# Fitting a minibinder to a SnoaL-like protein

The target is a SnoaL-like domain-containing protein from Myxococcia. Its site combines acidic D55 and E56, a helical stretch from A59 to L64, and hydrophobic P42, W43 and I134.

Target sequence: MDAESSERHVRHYLDAIGRGDHAVALECFNEDATWTTPPSMPWASVFHGRQAIFDEYFAVDKGLFTTGMDSYDLEQTCVIATPTHVVVEMTHRSTGLNGKKYETDHCIVFEMRNGRIDAVREYIDSLYLQRQMID

The binder is an 87-residue minibinder that meets this site with β-strands and their connecting loops.

Starting sequence: SKKLKVSLSEVGDKLKLSLTVDGEEAEVTYKPFKTIIKLKVPDGTYIVTVFQLKDGKFLVIISLKSSDKIVTATLPLDGESVEVELD

Computed backbone of the complex, before any changes:
Amino acid sequence: MDAESSERHVRHYLDAIGRGDHAVALECFNEDATWTTPPSMPWASVFHGRQAIFDEYFAVDKGLFTTGMDSYDLEQTCVIATPTHVVVEMTHRSTGLNGKKYETDHCIVFEMRNGRIDAVREYIDSLYLQRQMID
Amino acid sequence: SKKLKVSLSEVGDKLKLSLTVDGEEAEVTYKPFKTIIKLKVPDGTYIVTVFQLKDGKFLVIISLKSSDKIVTATLPLDGESVEVELD
């Protein structure tokens, strides 16, 4: 897989997430893919398997950042791709159930294997997240 | 839609989370730094994420494993059940 194909796959995943198409988003991952959150997040973990990513990690995200039927507002601001890695900087905009606005930049590293996402490392401002969504 | 009853209480330096689904109760006692709690009932495995708010109450996010449905509730730390509906 070349860098352009890796980038296209990750953009396809992010577009699916942005419109709430979880079936398409789930299929973008290898079955055994991992997602790692920053150590300072309240739910810091390594989620093992694409089903656990959706059942455990995305359920929390959905409960904090979306109000029912809202889709995520994700604006990709920088994408750097190799055949095996895609690094995406994006601005995530949302409103929490507490009515506070959430708008901050994320950096996410996607590792590719066999044409699908195999490992994800997410880097976010955990203090901002805590202040806006939990406190 | 399912009606759930959820409660949170303090047991020493730990928290006790209880969930009742269709009259079947499960509970877990855990240390407060743990935030994602799995509870098994005959209906399935529920995933409950627990955050303490500044006012001392707790935000809980409840989902059924392999479901895209979630419900949230705010619980005081008093063991009293709060009823929520998982659509």

All structures and binding effects here are computed, not measured. Each trial is compared with the template, the best design so far, which is initially the starting sequence. Mutations are always in the binder.

## Trial 1: K54->E/D68->E/I70->V

Could you tell me whether K54->E/D68->E/I70->V improves predicted affinity?

Result: No, predicted affinity is steady, and the template stays.

All three positions lie in loops. E54 still touches target D135 but now matches its charge. E68 keeps the backbone hydrogen bond to target K62 and reaches target H22, while sitting near the target's negative D70. The smaller V70 preserves contact with target A59 and K62. Small gains and repulsions may cancel.

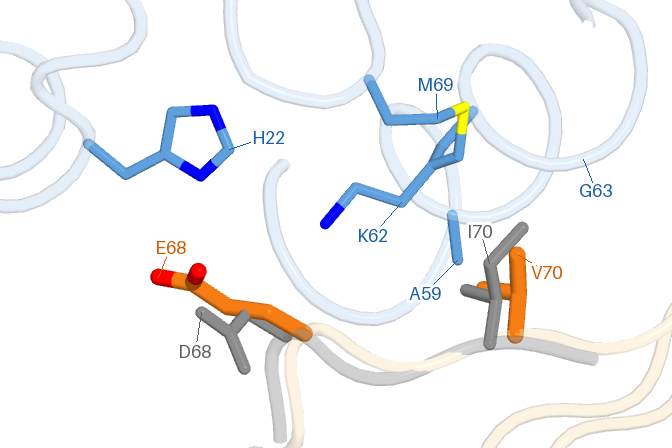
I70->V and D68->E near target H22, A59 and K62, with old side chains gray, new ones orange and target residues blue. Dashes in these pictures mark polar contacts in a single prediction; the text counts only contacts that most of the models share.

## Trial 2: I61->T

Does I61->T strengthen the binder's modelled hold on the target?

Result: No, predicted binding gets far weaker, and the mutation is dropped.

Binder I61, on strand 6, rests against target V60, G63 and L64. Threonine is smaller and brings a hydroxyl to this nonpolar patch, which probably suits it poorly. The variant has no reliable placement, so its contacts are unknown.

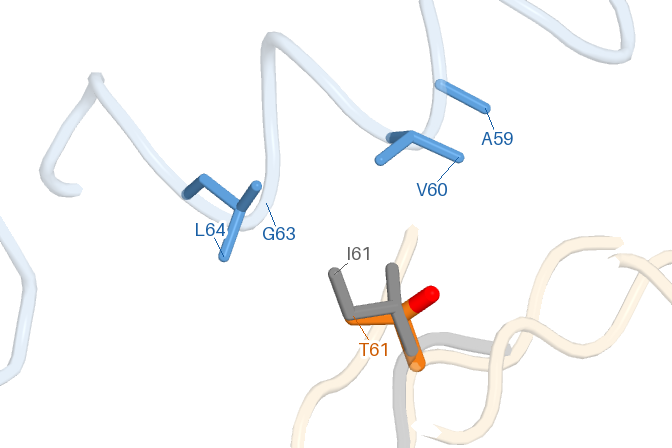
I61->T laid onto the template's pose, beside target V60, G63 and L64.

## Trial 3: F51->L/S63->D

Tell me whether the F51->L/S63->D variant gains or loses predicted affinity.

Result: It loses a great deal of predicted affinity and is discarded.

Binder F51, on strand 5, contacts target P42, W43, V60, L64 and I134, while binder S63, on strand 6, grazes target D55 and A59. Leucine offers less surface, and aspartate could repel D55. With two mutations and no dependable pose, this trial cannot assign the blame.

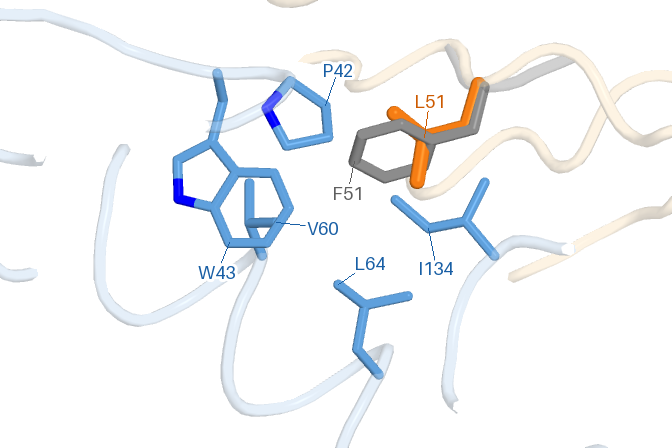
F51->L overlaid on the template's pose, among target P42, W43, V60, L64 and I134.

## Trial 4: I47->K

Should I expect I47->K to leave binding intact, or change it?

Result: Expect a large change for the worse; the template keeps I47.

This strand 5 isoleucine lies against target D55. Lysine might seem a natural partner for that acid, yet the model finds no convincing complex. The position may need isoleucine's compact, strand-favoring shape more than an opposite charge.

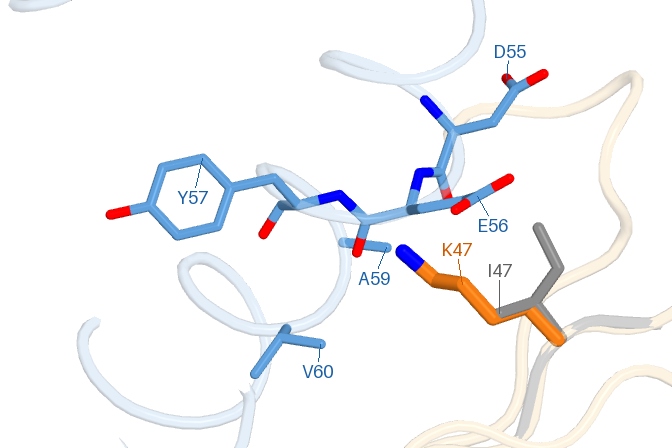
I47->K placed on the template's pose, near target D55, E56 and V60.

## Trial 5: T29->I/F51->L

Is T29->I/F51->L likely to harm binding in the model?

Result: No, it is predicted to be beneficial, and this variant becomes the template.

Binder position 29, on strand 3, makes no lasting target contact with either residue. L51 keeps target P42 and W43 but gives up V60, L64 and I134. Binder I61 also loses target L64, and binder K65 loses target D55. These losses do not explain the gain, and neither mutation can be credited alone. Leucine is evidently acceptable here, which casts suspicion on S63->D in trial 3.

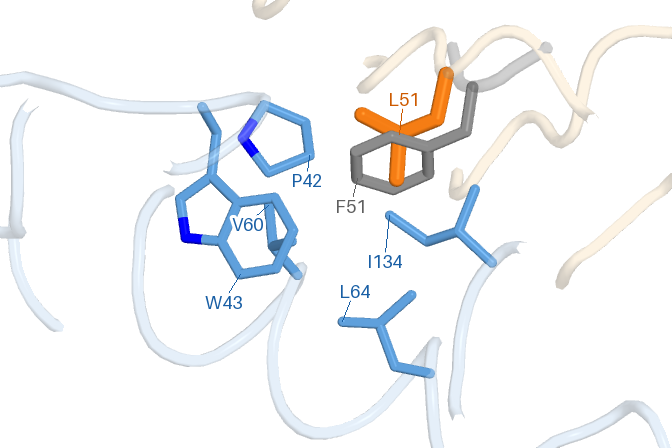
F51->L with target P42, W43, V60, L64 and I134.

## Trial 6: K54->Y

Would you kindly tell me whether K54->Y is a predicted gain or loss for binding?

Result: Seemingly a large loss, so K54 stays.

This binder loop residue touches target D135. Since glutamate was tolerated in trial 1, losing the positive charge is an unlikely explanation. The rigid aromatic ring may fit badly, though the variant's pose is too uncertain to tell.

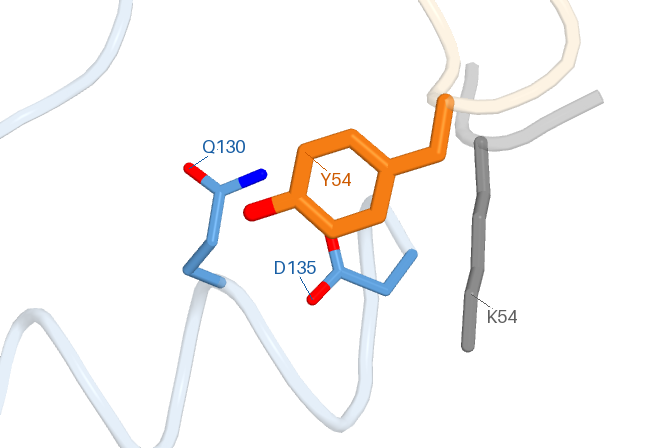
K54->Y near target Q130 and D135.

## Trial 7: S63->K

I'd be obliged to know whether S63->K improves computed affinity.

Result: No, computed affinity drops sharply, and the template is unchanged.

Binder S63 only brushes target D55 and A59. Lysine could in principle pair with D55, but no trustworthy pose emerges. The contacts leave this unexplained; a nearby opposite charge is not enough on this template.

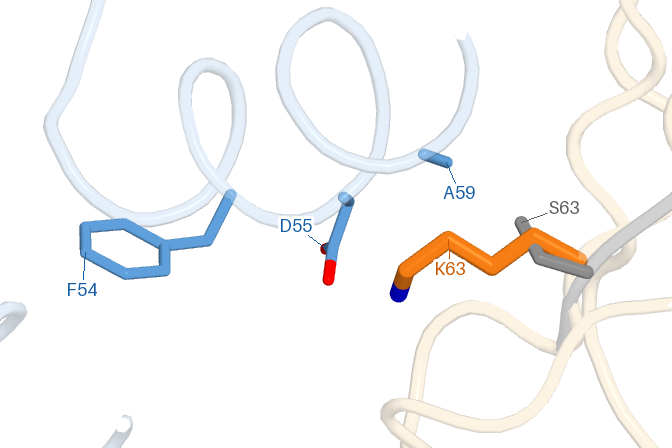
S63->K superimposed on the template's pose, beside target F54, D55 and A59.

## Trial 8: I61->F

Does I61->F strengthen predicted binding?

Result: No, predicted binding gets much weaker, and I61 is retained.

In this template, binder I61 sits against target V60 and G63. Phenylalanine is also hydrophobic, but its ring may be too large so near the helix backbone, and the complex cannot be modelled with confidence. Together with the threonine result, this suggests that both size and nonpolar character matter.

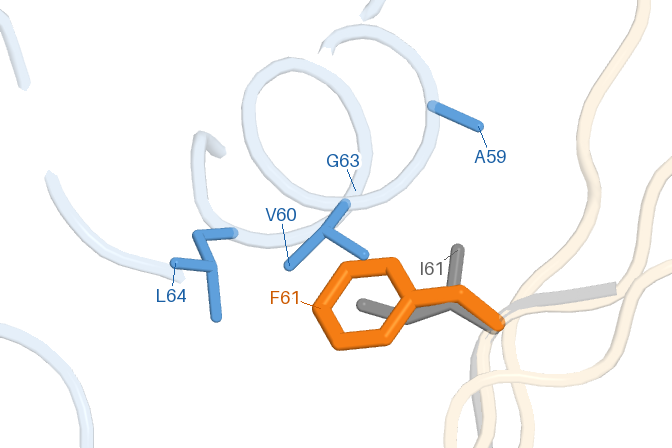
I61->F laid onto the template's pose, facing target A59, V60, G63 and L64.

## Trial 9: T49->V/S66->Y

Tell me whether T49->V/S66->Y gains or loses affinity in the model.

Result: It loses predicted affinity and is not carried forward.

On strand 5, V49 touches target V60 just as threonine does. In the loop, Y66 gives up serine's backbone hydrogen bond to target D55 and only skims target Q51. Binder I61, I70 and T72 lose target V60, A59 and G63, respectively. The fit along the helix appears to loosen, and either mutation could be responsible.

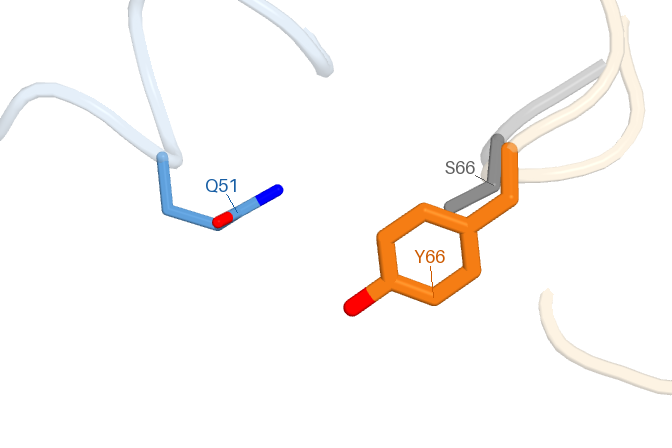
S66->Y near target Q51, with the old binder laid onto the new pose.

## Trial 10: L53->K

Should I expect L53->K to leave binding as it is, or change it?

Result: Expect a change for the better; this is the new template.

Binder L53, on strand 5, leans on target I134. Lysine keeps that contact and adds hydrogen bonds to the backbone of I134 and D135, plausibly because it combines a hydrocarbon stem with a donor at its tip. Nearby, binder L51 reaches I134, and binder Q52 and K54 form backbone hydrogen bonds to target Q130 and D135. These gains apparently outweigh losing the bond between binder D68 and target K62.

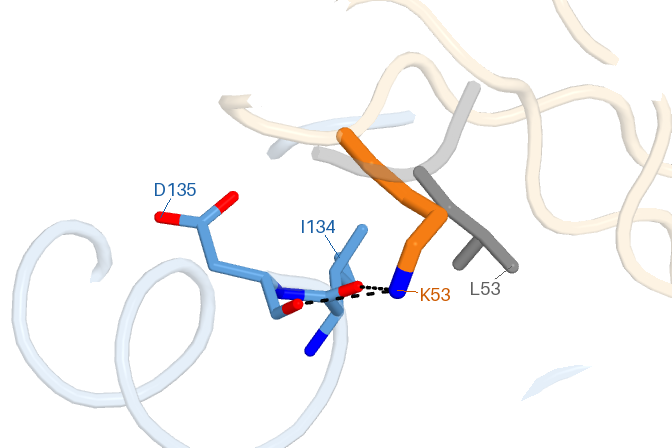
L53->K with target I134 and D135.

## Trial 11: S63->V

Is S63->V likely to be harmful to modelled binding?

Result: Yes, it is predicted to be harmful, so S63 stays.

Valine turns serine's glancing contact with target A59 into a firm one, but binder T72, on strand 7, loses target G63. The branched side chain may shift how the sheet meets the helix, so that a local gain costs contact elsewhere.

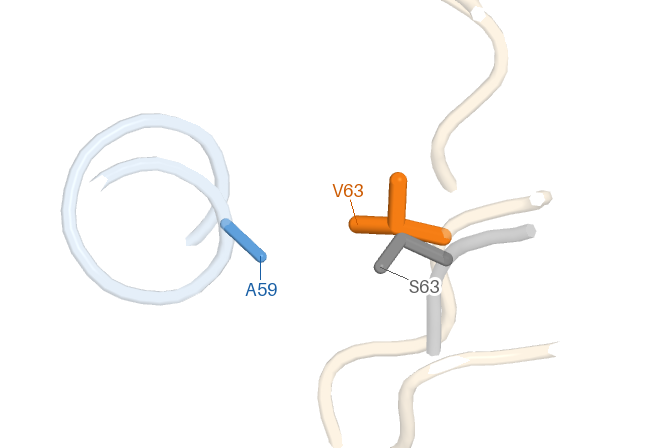
S63->V beside target A59.

## Trial 12: S66->R

In your view, is S66->R a gain or a loss for predicted binding?

Result: Seemingly neither; it is a wash, and the template stands.

Binder S66 hydrogen-bonds to target D55, whereas arginine hardly reaches that residue and forms no salt bridge. Binder T72 again loses target G63. These contacts do not explain the level outcome, but they suggest that the serine's bond is dispensable.

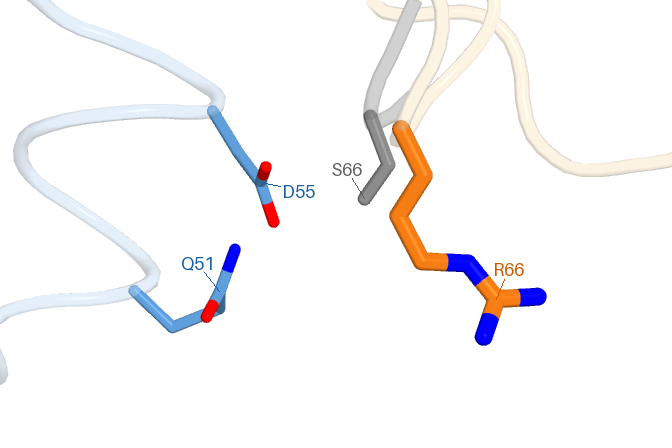
S66->R near target Q51 and D55.

## Trial 13: I36->L/L59->I/I70->V

Could you tell me whether I36->L/L59->I/I70->V improves predicted affinity?

Result: Yes, predicted affinity improves, and all three mutations enter the template.

On strand 4, L36 trades target F47 for E56. On strand 6, I59 settles against target I134, which leucine only grazes. In the loop, V70 touches target A59 and K62 instead of K62 and G63.

Binder K65 now forms a salt bridge with target D55, D68 regains its bond to target K62, and T72 hydrogen-bonds to the backbone of target G63. Binder T35 loses a bond to the backbone of target A44. Subtle reshaping of nonpolar side chains may seat the polar groups better, though no single mutation is isolated.

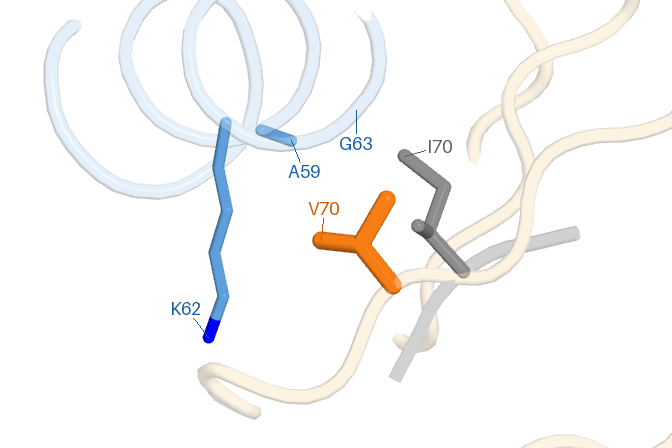
I70->V with target A59, K62 and G63.

## Trial 14: I37->V/P42->R/S63->K

Does I37->V/P42->R/S63->K strengthen the computed hold on the target?

Result: No, predicted binding stays roughly where it was, and the template is kept.

Binder positions 37 (strand 4) and 42 (a loop) have no consistent target contact before or after. K63 touches target A59 and forms a salt bridge with target D55, while binder K65 loses its own, so one bridge seems to replace another. Binder I59 and D68 also pick up target L64 and F54. Given trial 7, tolerance of K63 apparently depends on the surrounding sequence.

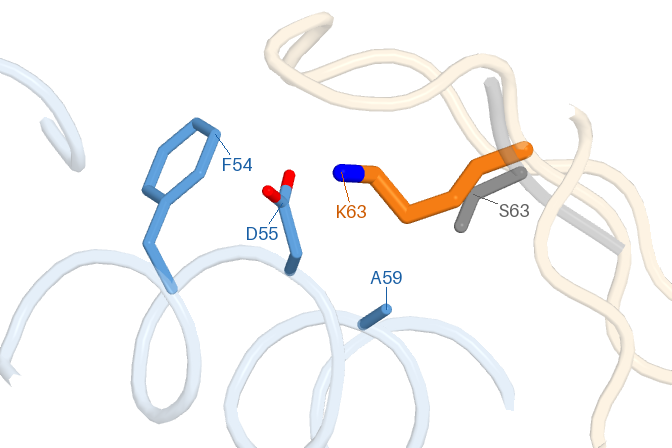
S63->K with target F54, D55 and A59.

## Trial 15: K54->S

Tell me whether the K54->S variant gains or loses modelled affinity.

Result: Neither; modelled affinity is about the same, and K54 stays.

Serine keeps both the contact with target D135 and the backbone hydrogen bond to it. A main-chain bond needs no particular charge, which may explain why this loop position accepts serine and glutamate, although it does not accept tyrosine.

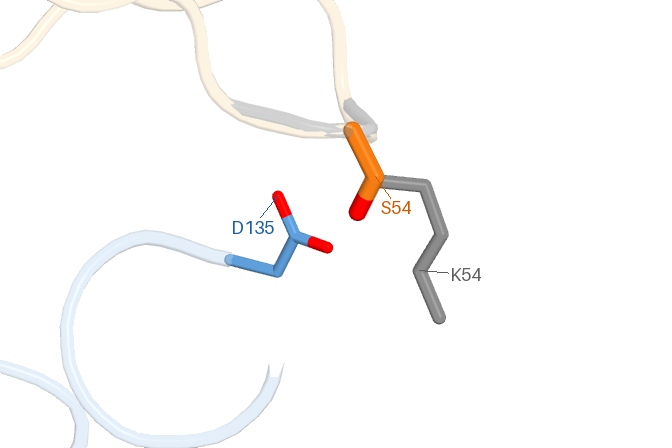
K54->S beside target D135.

## Trial 16: S66->V/K69->F

Should I expect S66->V/K69->F to leave binding intact, or change it?

Result: Expect a change for the worse; neither mutation is kept.

V66 loses the backbone hydrogen bond to target D55, and binder position 69, in the same loop, makes no stable target contact with either residue. Binder K65 loses its salt bridge, and binder I61 and V70 lose target V60 and A59. Only binder T35 gains, bonding to the backbone of target A44. Two hydrophobic replacements may unsettle this polar loop, but their effects cannot be separated.

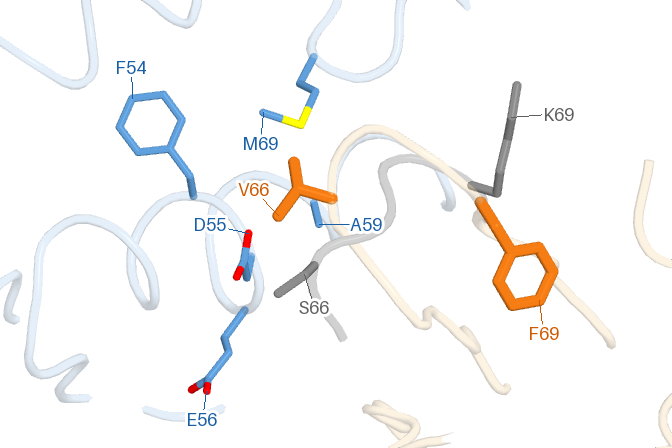
S66->V/K69->F near target D55, E56 and A59, with the old binder laid onto the new pose.

## What the target wants

The best design comes from trial 13 and carries T29->I/I36->L/F51->L/L53->K/L59->I/I70->V. It is predicted to bind far better than the starting design, with a confidently modelled interface.

Final sequence: SKKLKVSLSEVGDKLKLSLTVDGEEAEVIYKPFKTLIKLKVPDGTYIVTVLQKKDGKFIVIISLKSSDKVVTATLPLDGESVEVELD

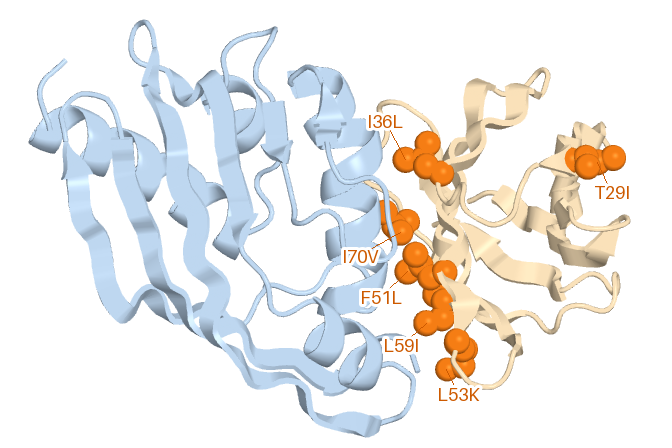
The final complex, with the target pale blue, the binder pale orange and side chains that differ from the start as orange spheres.

The predictions favor medium-sized aliphatic side chains at the center: binder I61 against target V60 and G63, I47 against target D55, L51 against target P42, W43 and I134, and I59 against target I134. Binder L36, T49 and V70 extend this surface along target E56 to K62.

Around it, they favor polar anchors. Binder K53 supplies a long stem and a donor for target I134 and D135, supported by backbone bonds from binder Q52 and K54. Binder K38 and K65 pair with target E56 and D55, while binder S66, D68 and T72 hydrogen-bond to target D55, K62 and G63.

In the binder, the predictions argue against threonine or phenylalanine at 61, lysine at 47 and tyrosine at 54. Serine is the safest choice at 63, and both variants with a hydrophobic residue at 66 fare worse, though each has a second mutation. Adding positive charge merely because a target acid is nearby brings no predicted gain at 47, 63 or 66.